The starting design is a minibinder of 63 residues, which lays its opening loop and its second helix against the target, a four helix bundle protein from Bacteroidota.

Target sequence: MEYIELEVWKESRIWVNNLYEITKKFPKDELYRLTSQMRRSAVSIPSNIAEGCGRRTSADTIQFLHVSRGSLYELETQLYLALDQNYVETEKHQILLSQILKCKKLLNGFINYYKIDKL

Starting design: DDDFDFELGEEDVKNPEAKKKLKAFKAWKKKVKASGSPKAKKALKEEGPKVYKEIMRKVLYNQ

Folding the sequences together gives this model.
Amino acid sequence: MEYIELEVWKESRIWVNNLYEITKKFPKDELYRLTSQMRRSAVSIPSNIAEGCGRRTSADTIQFLHVSRGSLYELETQLYLALDQNYVETEKHQILLSQILKCKKLLNGFINYYKIDKL
Amino acid sequence: DDDFDFELGEEDVKNPEAKKKLKAFKAWKKKVKASGSPKAKKALKEEGPKVYKEIMRKVLYNQ
């Protein structure tokens, strides 16, 4: 219940939809390569936020938030690789990076929020 | 390293009250660090985490 009201979860859900639309335009020979890897990384972000919120201890929650943050860095890398192949326009790429930066800051704040609860 | 520092800027926060409190909290931490006062550091250590959580809840839930 709590996680569906989180700003970071809501933003990542919208963001995943946008990523699916962008990757639909990738060449079909990428379907089981870059396309599938990017979609997996993107889905992992809100999925691990939600799973962390379902855990009983702050330590367990933090572990899942770290997985989410790792997937965010993985997706960021993959966006640069997509740009290098000209699959994504420069302007759209910069918009996506800006969203990733904000998500990193929110995730770090959320992790610190739970670290205080451990105390 | 301080686990309750804010990486977020005012521009990252939607809630106006949370923006104001975030700015005030950052100013408070900066003043405590500059002073080096043991009394101020103790107050920050005791109250800082509670204040951080209140602000972060408003940021995370846009409340």

In the binder's loop, Phe4 rests on target Ile116, Leu8 lies against target Lys105 and Leu106, and Asp12 and Lys14 form salt bridges. Along its second helix, Tyr52, Lys53, Met56 and Arg57 cover the target's surface around Tyr113, while Leu60 and Tyr61 reach toward the start of the target chain.

All structures here, and the effects of all substitutions, are computed rather than measured. Each step alters the binder and is compared with the reference, the best design up to that point.

Problem. What happens when Asp3 goes to Phe and Asp5 to Asn in the opening loop?

Solution. The pair is predicted to be harmless but no real help, so the reference stays. Phe3 trades a backbone hydrogen bond to target Asn112 for nonpolar contact with target Ile116 and Leu119, while binder Pro49 loses its contact with Ile116. Position 5 only grazes the target either way. Gains and losses may cancel.

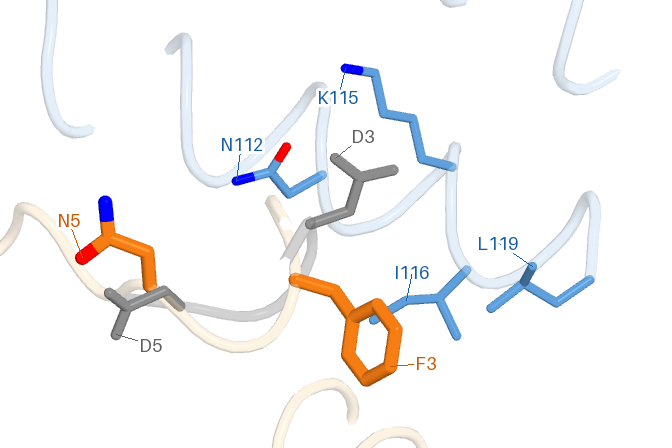
Asp3 to Phe and Asp5 to Asn near target Asn112, Ile116 and Leu119, with old side chains gray, new ones orange and target residues blue. These views use one predicted model apiece and draw its polar contacts as dashes; a bond that most other predictions lack is treated as absent in the text.

Problem. How does the design fare with Leu8 to Tyr, Lys53 to Tyr and Met56 to Gly?

Solution. It ranks lower, and cannot be placed reliably on the target. Tyrosine lacks the charge that pairs Lys53 with target Asp117. Glycine removes the side chain covering target Gly109 and Tyr113, and tends to loosen a helix. Either loss could matter, as could the extra bulk at position 8.

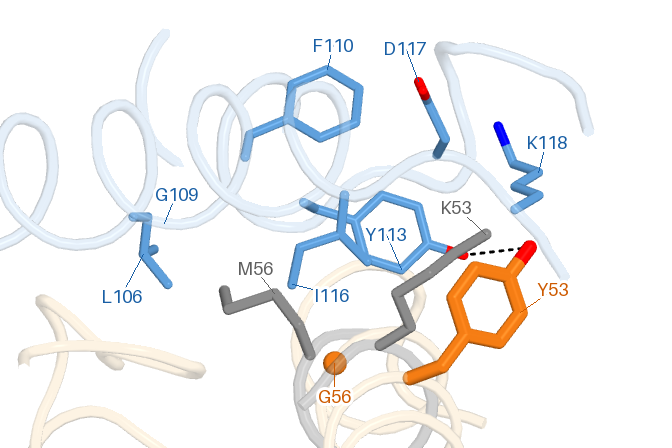
Lys53 to Tyr and Met56 to Gly, with target Gly109, Tyr113 and Asp117.

Problem. What follows from Leu60 to Val and Tyr61 to Ile, at the end of the second helix?

Solution. Predicted affinity decreases. In the reference, Leu60 meets target Phe110 and Tyr61 meets target Glu5 and Leu6. The smaller, beta-branched replacements may fit these surfaces less well, though the variant's position is too uncertain to tell.

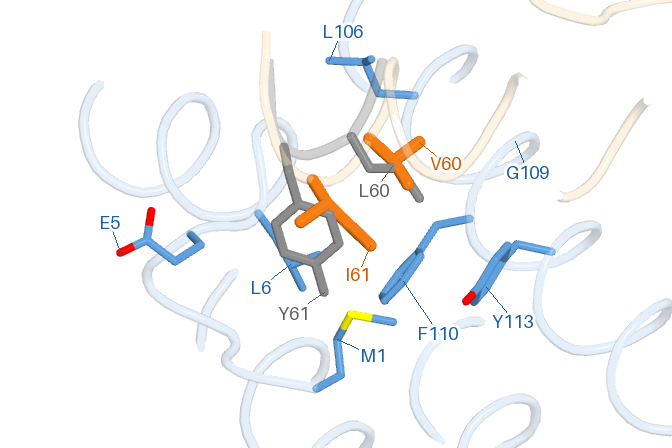
Leu60 to Val and Tyr61 to Ile beside target Glu5, Leu6 and Phe110.

Problem. Take Lys53 to Phe, Arg57 to Leu and Asn62 to Tyr together: what is the effect?

Solution. This is a poorer predicted binder, with no dependable placement. The new side chains can supply neither the salt bridge from Lys53 to target Asp117 nor the hydrogen bond from Arg57 to target Tyr113, which may explain the decline. The part played by position 62, next to target Glu7, is unclear.

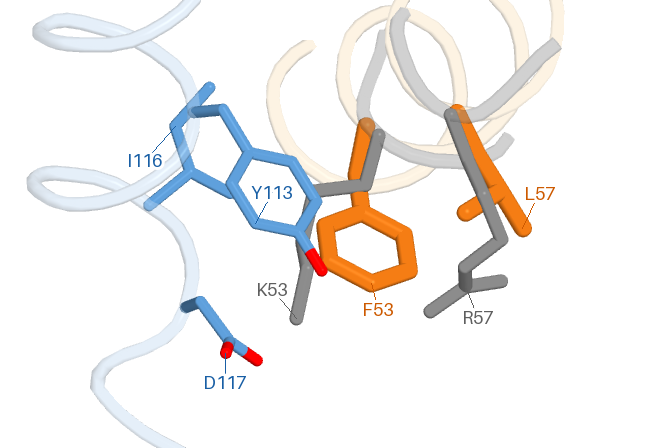
Lys53 to Phe and Arg57 to Leu, with target Tyr113, Ile116 and Asp117.

Problem. What do the loop substitutions Lys14 to Phe and Asn62 to Asp do?

Solution. They are predicted to be harmful, and leave the docking uncertain. Charge offers a plausible reason: the binder gives up the lysine that pairs with target Glu7 and Glu11, and gains an acid at a position that adjoins that same Glu7.

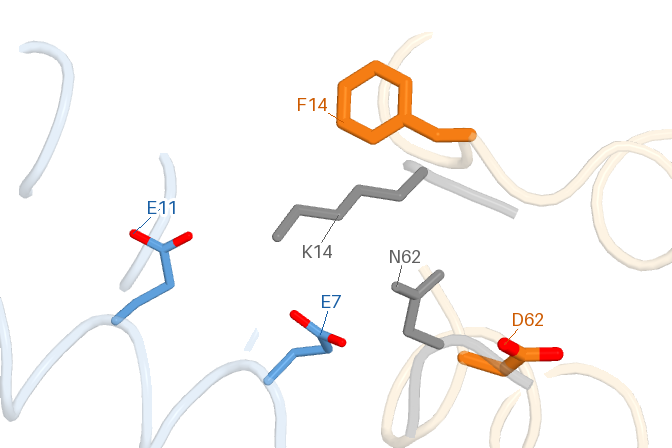
Lys14 to Phe and Asn62 to Asp near target Glu7 and Glu11.

Problem. How does the second helix take Arg57 to His and Val59 to Ile?

Solution. The modelled interface improves, and this becomes the reference. His57 both touches and hydrogen bonds to target Tyr113, as arginine does, while position 59 stays at the fringe. Nearby, binder Tyr52 gains a hydrogen bond to target Asn112, and binder Leu60 now reaches Tyr113. The compact histidine may let the helix settle better, but neither substitution is tested alone.

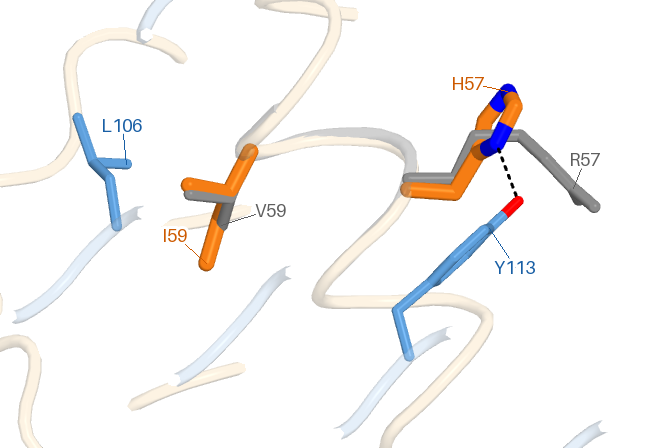
Arg57 to His and Val59 to Ile, with target Leu106 and Tyr113.

Problem. What comes of Pro49 to Phe, His57 to Trp and Leu60 to Met?

Solution. The design ranks far lower. Phe49 adds contact with target Leu119, but Met60 no longer meets target Leu6, and Trp57 leans on target Tyr113 without a hydrogen bond. Binder Tyr52 also switches its hydrogen bond from target Asn112 to the backbone of target Gly109. Added nonpolar bulk seems a poor exchange for the earlier fit.

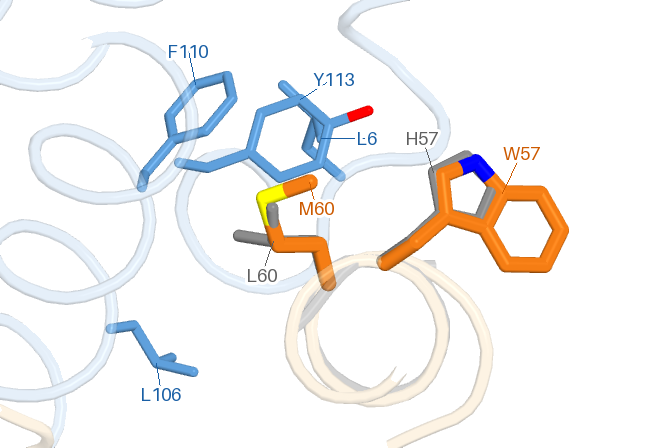
Leu60 to Met and His57 to Trp beside target Leu6, Phe110 and Tyr113.

Problem. Where do Phe4 to Thr and Tyr61 to Leu leave the design?

Solution. Predicted affinity decreases sharply. Leu61 keeps the tyrosine's partners, target Met1, Glu5 and Leu6, whereas Thr4 lets go of target Asn112 and Ile116. The loop's contacts shift: binder Glu7 leaves target Lys105 and Asn108, while binder Asp3 and Phe6 find new partners. This suggests, without isolating it, that the Phe4 ring anchors the loop.

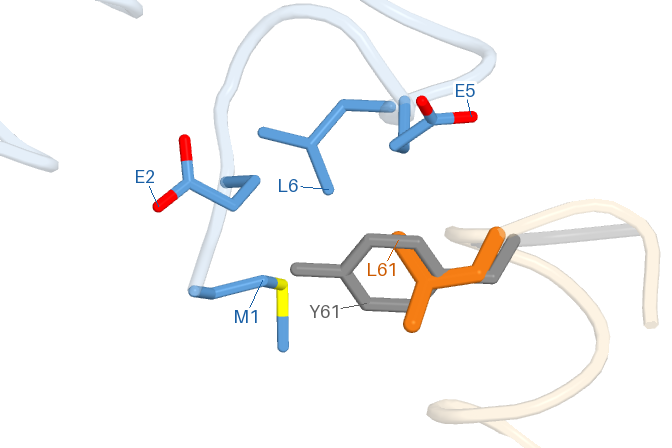
Tyr61 to Leu, with target Met1, Glu5 and Leu6.

Problem. What is the result of Asp12 to Pro, Met56 to Leu and Tyr61 to Asn?

Solution. The result is a much poorer predicted binder, whose placement is unresolved. Proline cannot replace the salt bridge from Asp12 to target Lys105, branched leucine may sit awkwardly over target Gly109, and asparagine offers target Leu6 little nonpolar surface. Any of these could contribute.

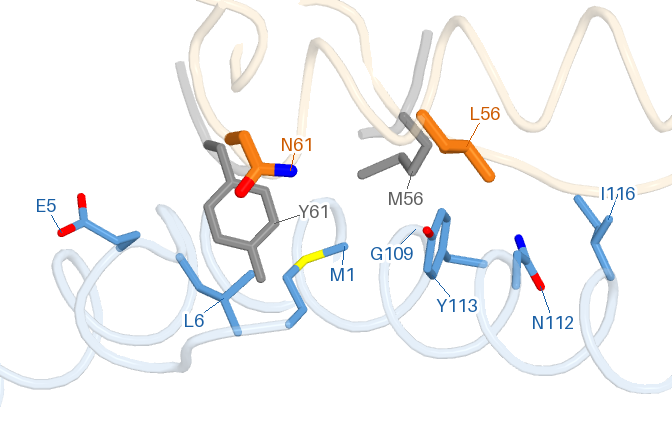
Met56 to Leu and Tyr61 to Asn near target Leu6, Gly109 and Tyr113.

Problem. And what of Leu8 to Ile, Met56 to Arg and Tyr61 to His?

Solution. These are predicted to be very harmful, and no trustworthy arrangement emerges. Arginine brings a charge to where Met56 lies against target Gly109 and Tyr113, which is probably costly. The other two substitutions reshape side chains that meet target Leu106 and Leu6, so the blame may be shared.

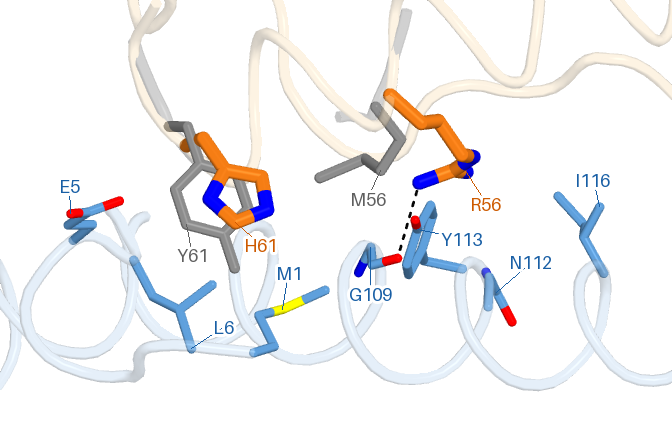
Met56 to Arg and Tyr61 to His, with target Leu6, Gly109 and Tyr113.

Problem. How does the design respond to Glu17 to Lys and Lys19 to Arg in the first helix, with Lys39 to Ala in the second?

Solution. It ranks higher, and all three are carried forward. None of these positions has a lasting contact with the target before or after, so contacts do not explain the gain. An effect on the binder's own fold or charge is possible.

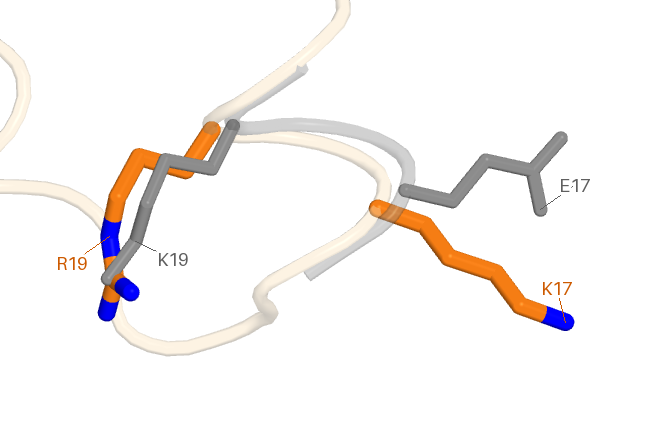
Glu17 to Lys and Lys19 to Arg, with no target residue near enough to draw.

Problem. What happens with Leu8 to Tyr and Met56 to Ile?

Solution. Predicted affinity decreases greatly, and the binder's position is in doubt. Tyrosine may be too large for the place Leu8 occupies against target Lys105 and Leu106. Target Gly109 has no side chain, and flexible methionine may reach across that spot as isoleucine cannot.

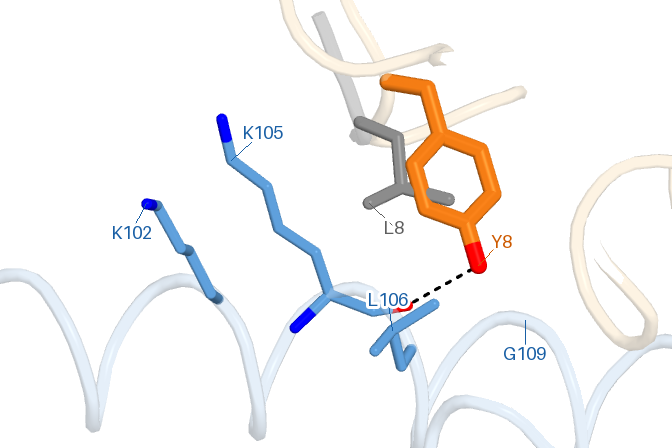
Leu8 to Tyr beside target Lys102, Lys105 and Leu106.

Problem. What difference do Lys14 to Gly and His57 to Met make?

Solution. The modelled interface deteriorates. Gly14 loses the salt bridges to target Glu7 and Glu11. Met57 still touches target Tyr113 but makes no hydrogen bond, and binder Tyr52 again swaps target Asn112 for the Gly109 backbone. The echo of Trp57 suggests that the hydrogen bonds at binder positions 52 and 57 are linked.

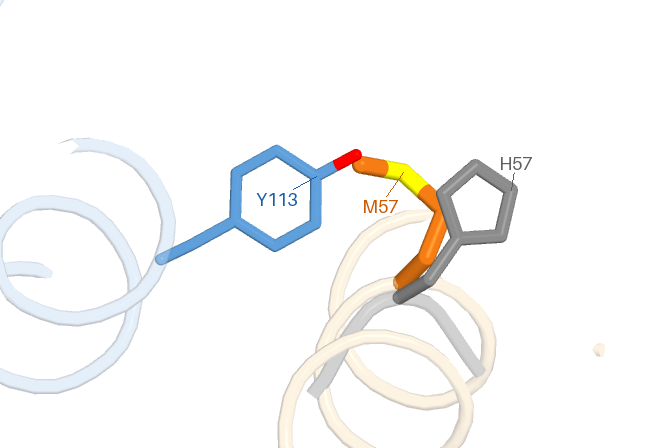
His57 to Met, with target Tyr113.

Problem. How do Asn15 to Ser in the loop and Val51 to Leu in the second helix affect the design?

Solution. The pair is predicted to be helpful and joins the reference. Neither the old residues nor the new ones engage the target consistently, so the cause is not evident from their contacts. Leucine generally suits a helix better than valine, which might steady the binding face.

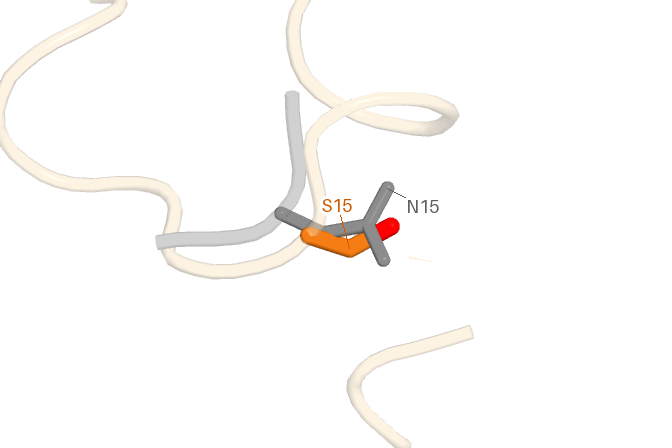
Asn15 to Ser, with no target residue within drawing range.

Problem. What should we expect from binder Glu7 to Ala and Tyr52 to His?

Solution. The modelled interface deteriorates badly. Ala7 still touches target Asn108, but loses the hydrogen bond to it and the contact with target Lys105. His52 keeps target Ile116 and gives up target Asn112. Binder Phe4 also comes away from target Asn112, Lys115 and Ile116, so these neighbouring contacts may support one another.

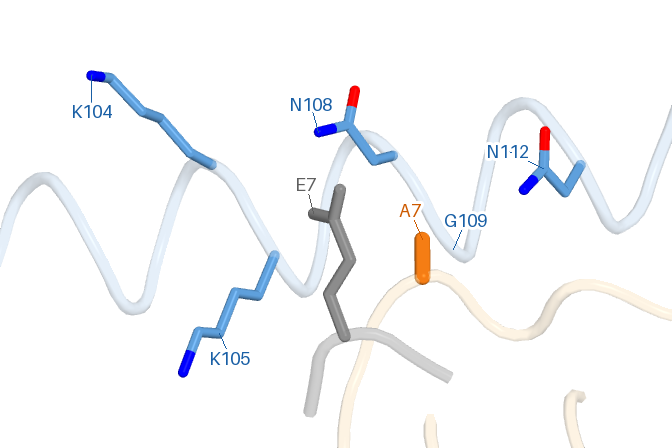
Binder Glu7 to Ala near target Lys105, Asn108 and Asn112.

Problem. What follows from Lys14 to Ser and Lys53 to Met?

Solution. The variant ranks much lower, and it docks differently. Ser14 has no hold on target Glu7 or Glu11. Met53 lies against target Val8, Gly109 and Phe110, in place of the lysine's partners Tyr113, Ile116 and Asp117. The lost salt bridges probably help set the binder's orientation.

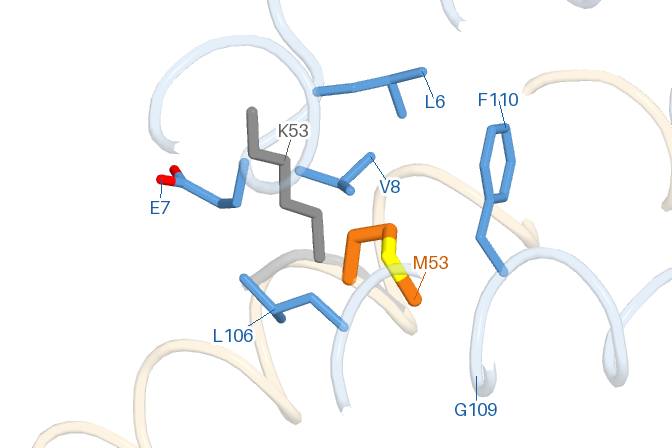
Lys53 to Met near target Val8, Gly109 and Phe110, with the old binder laid onto the new pose.

Problem. How does the design fare with Asp5 to Pro and Asn62 to Leu?

Solution. It is a far poorer predicted binder. Leu62 loses the asparagine's contact with target Glu7. Pro5, like the aspartate, only brushes target Asn112, yet binder Phe4 parts from target Asn112 and Lys115, and binder Pro49 from target Ile116. Proline's restricted backbone may distort the loop.

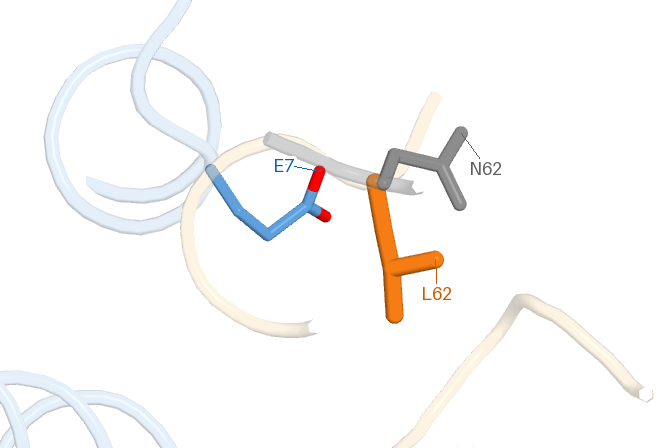
Asn62 to Leu beside target Glu7.

Problem. What is the effect of binder Glu7 to Gly with Leu60 to Tyr?

Solution. The combination is predicted to be very harmful, and yields no credible docking. Leu60 nestles among target Leu6, Val8, Phe110 and Tyr113, with its backbone hydrogen bonded to that of target Glu7. Tyrosine may overcrowd this site, while glycine removes the side chain that meets target Lys105 and Asn108.

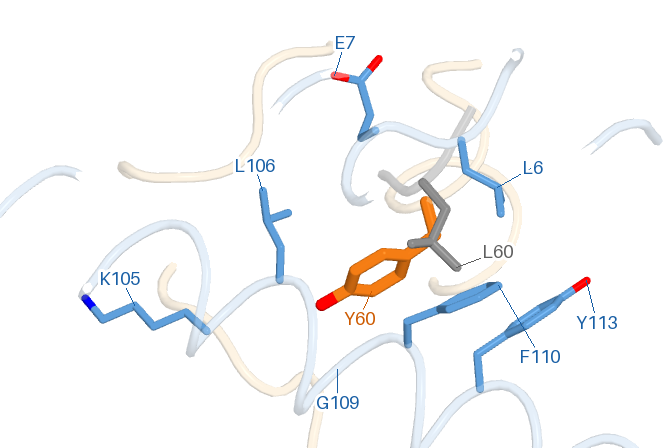
Leu60 to Tyr, with target Leu6, Phe110 and Tyr113.

Problem. What do Phe4 to Ala and Lys14 to Met do?

Solution. Predicted affinity decreases steeply, and the binder has no settled position. Alanine is probably too small to span target Asn112, Lys115, Ile116 and Leu119 as Phe4 does, and methionine cannot form salt bridges with target Glu7 and Glu11. The loop may thus lose its hold at both ends.

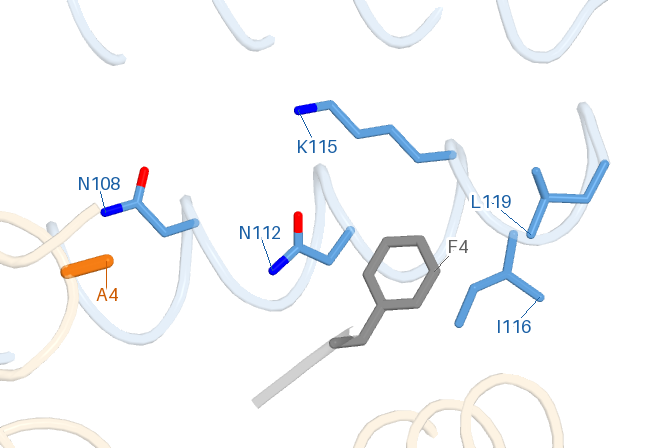
Phe4 to Ala near target Asn112, Ile116 and Leu119, with the variant laid onto the earlier design's pose.

The best design overall carries Asn15 to Ser, Glu17 to Lys, Lys19 to Arg, Lys39 to Ala, Val51 to Leu, Arg57 to His and Val59 to Ile. It ranks far higher than the start, and its interface is predicted with confidence.

Final design: DDDFDFELGEEDVKSPKARKKLKAFKAWKKKVKASGSPAAKKALKEEGPKLYKEIMHKILYNQ

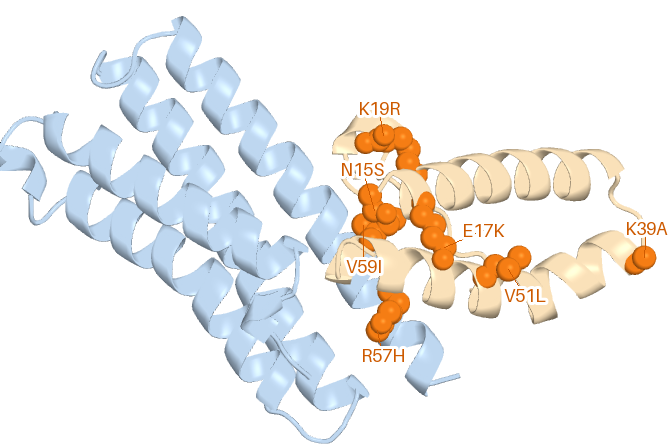
The whole final complex, with the target pale blue, the binder pale orange and side chains that differ from the start as orange spheres.

What, then, does this target want? The predictions favor a closely fitted nonpolar core: an aromatic ring at binder position 4 over target Ile116 and Leu119, leucine at 8 against target Leu106, unbranched methionine at 56 over target Gly109, leucine at 60 beside target Phe110, and tyrosine at 61 by the start of the target chain.

Around that core they favor hydrogen bonds from binder Glu7, Tyr52 and His57 to target Asn108, Asn112 and Tyr113 respectively, and a neutral polar residue at binder position 62. They also favor complementary charges: binder Asp12 for target Lys105, binder Lys14 for target Glu7 and Glu11, and binder Lys53 for target Asp117.

Because the substitutions come in groups, each single preference is an inference. Taken together, the predictions argue against trading these polar partners for hydrophobic ones, shrinking Phe4, or reshaping the side chains at binder positions 8, 56, 60 and 61. They favor keeping those contacts, with room for change at the edge of the interface and away from it.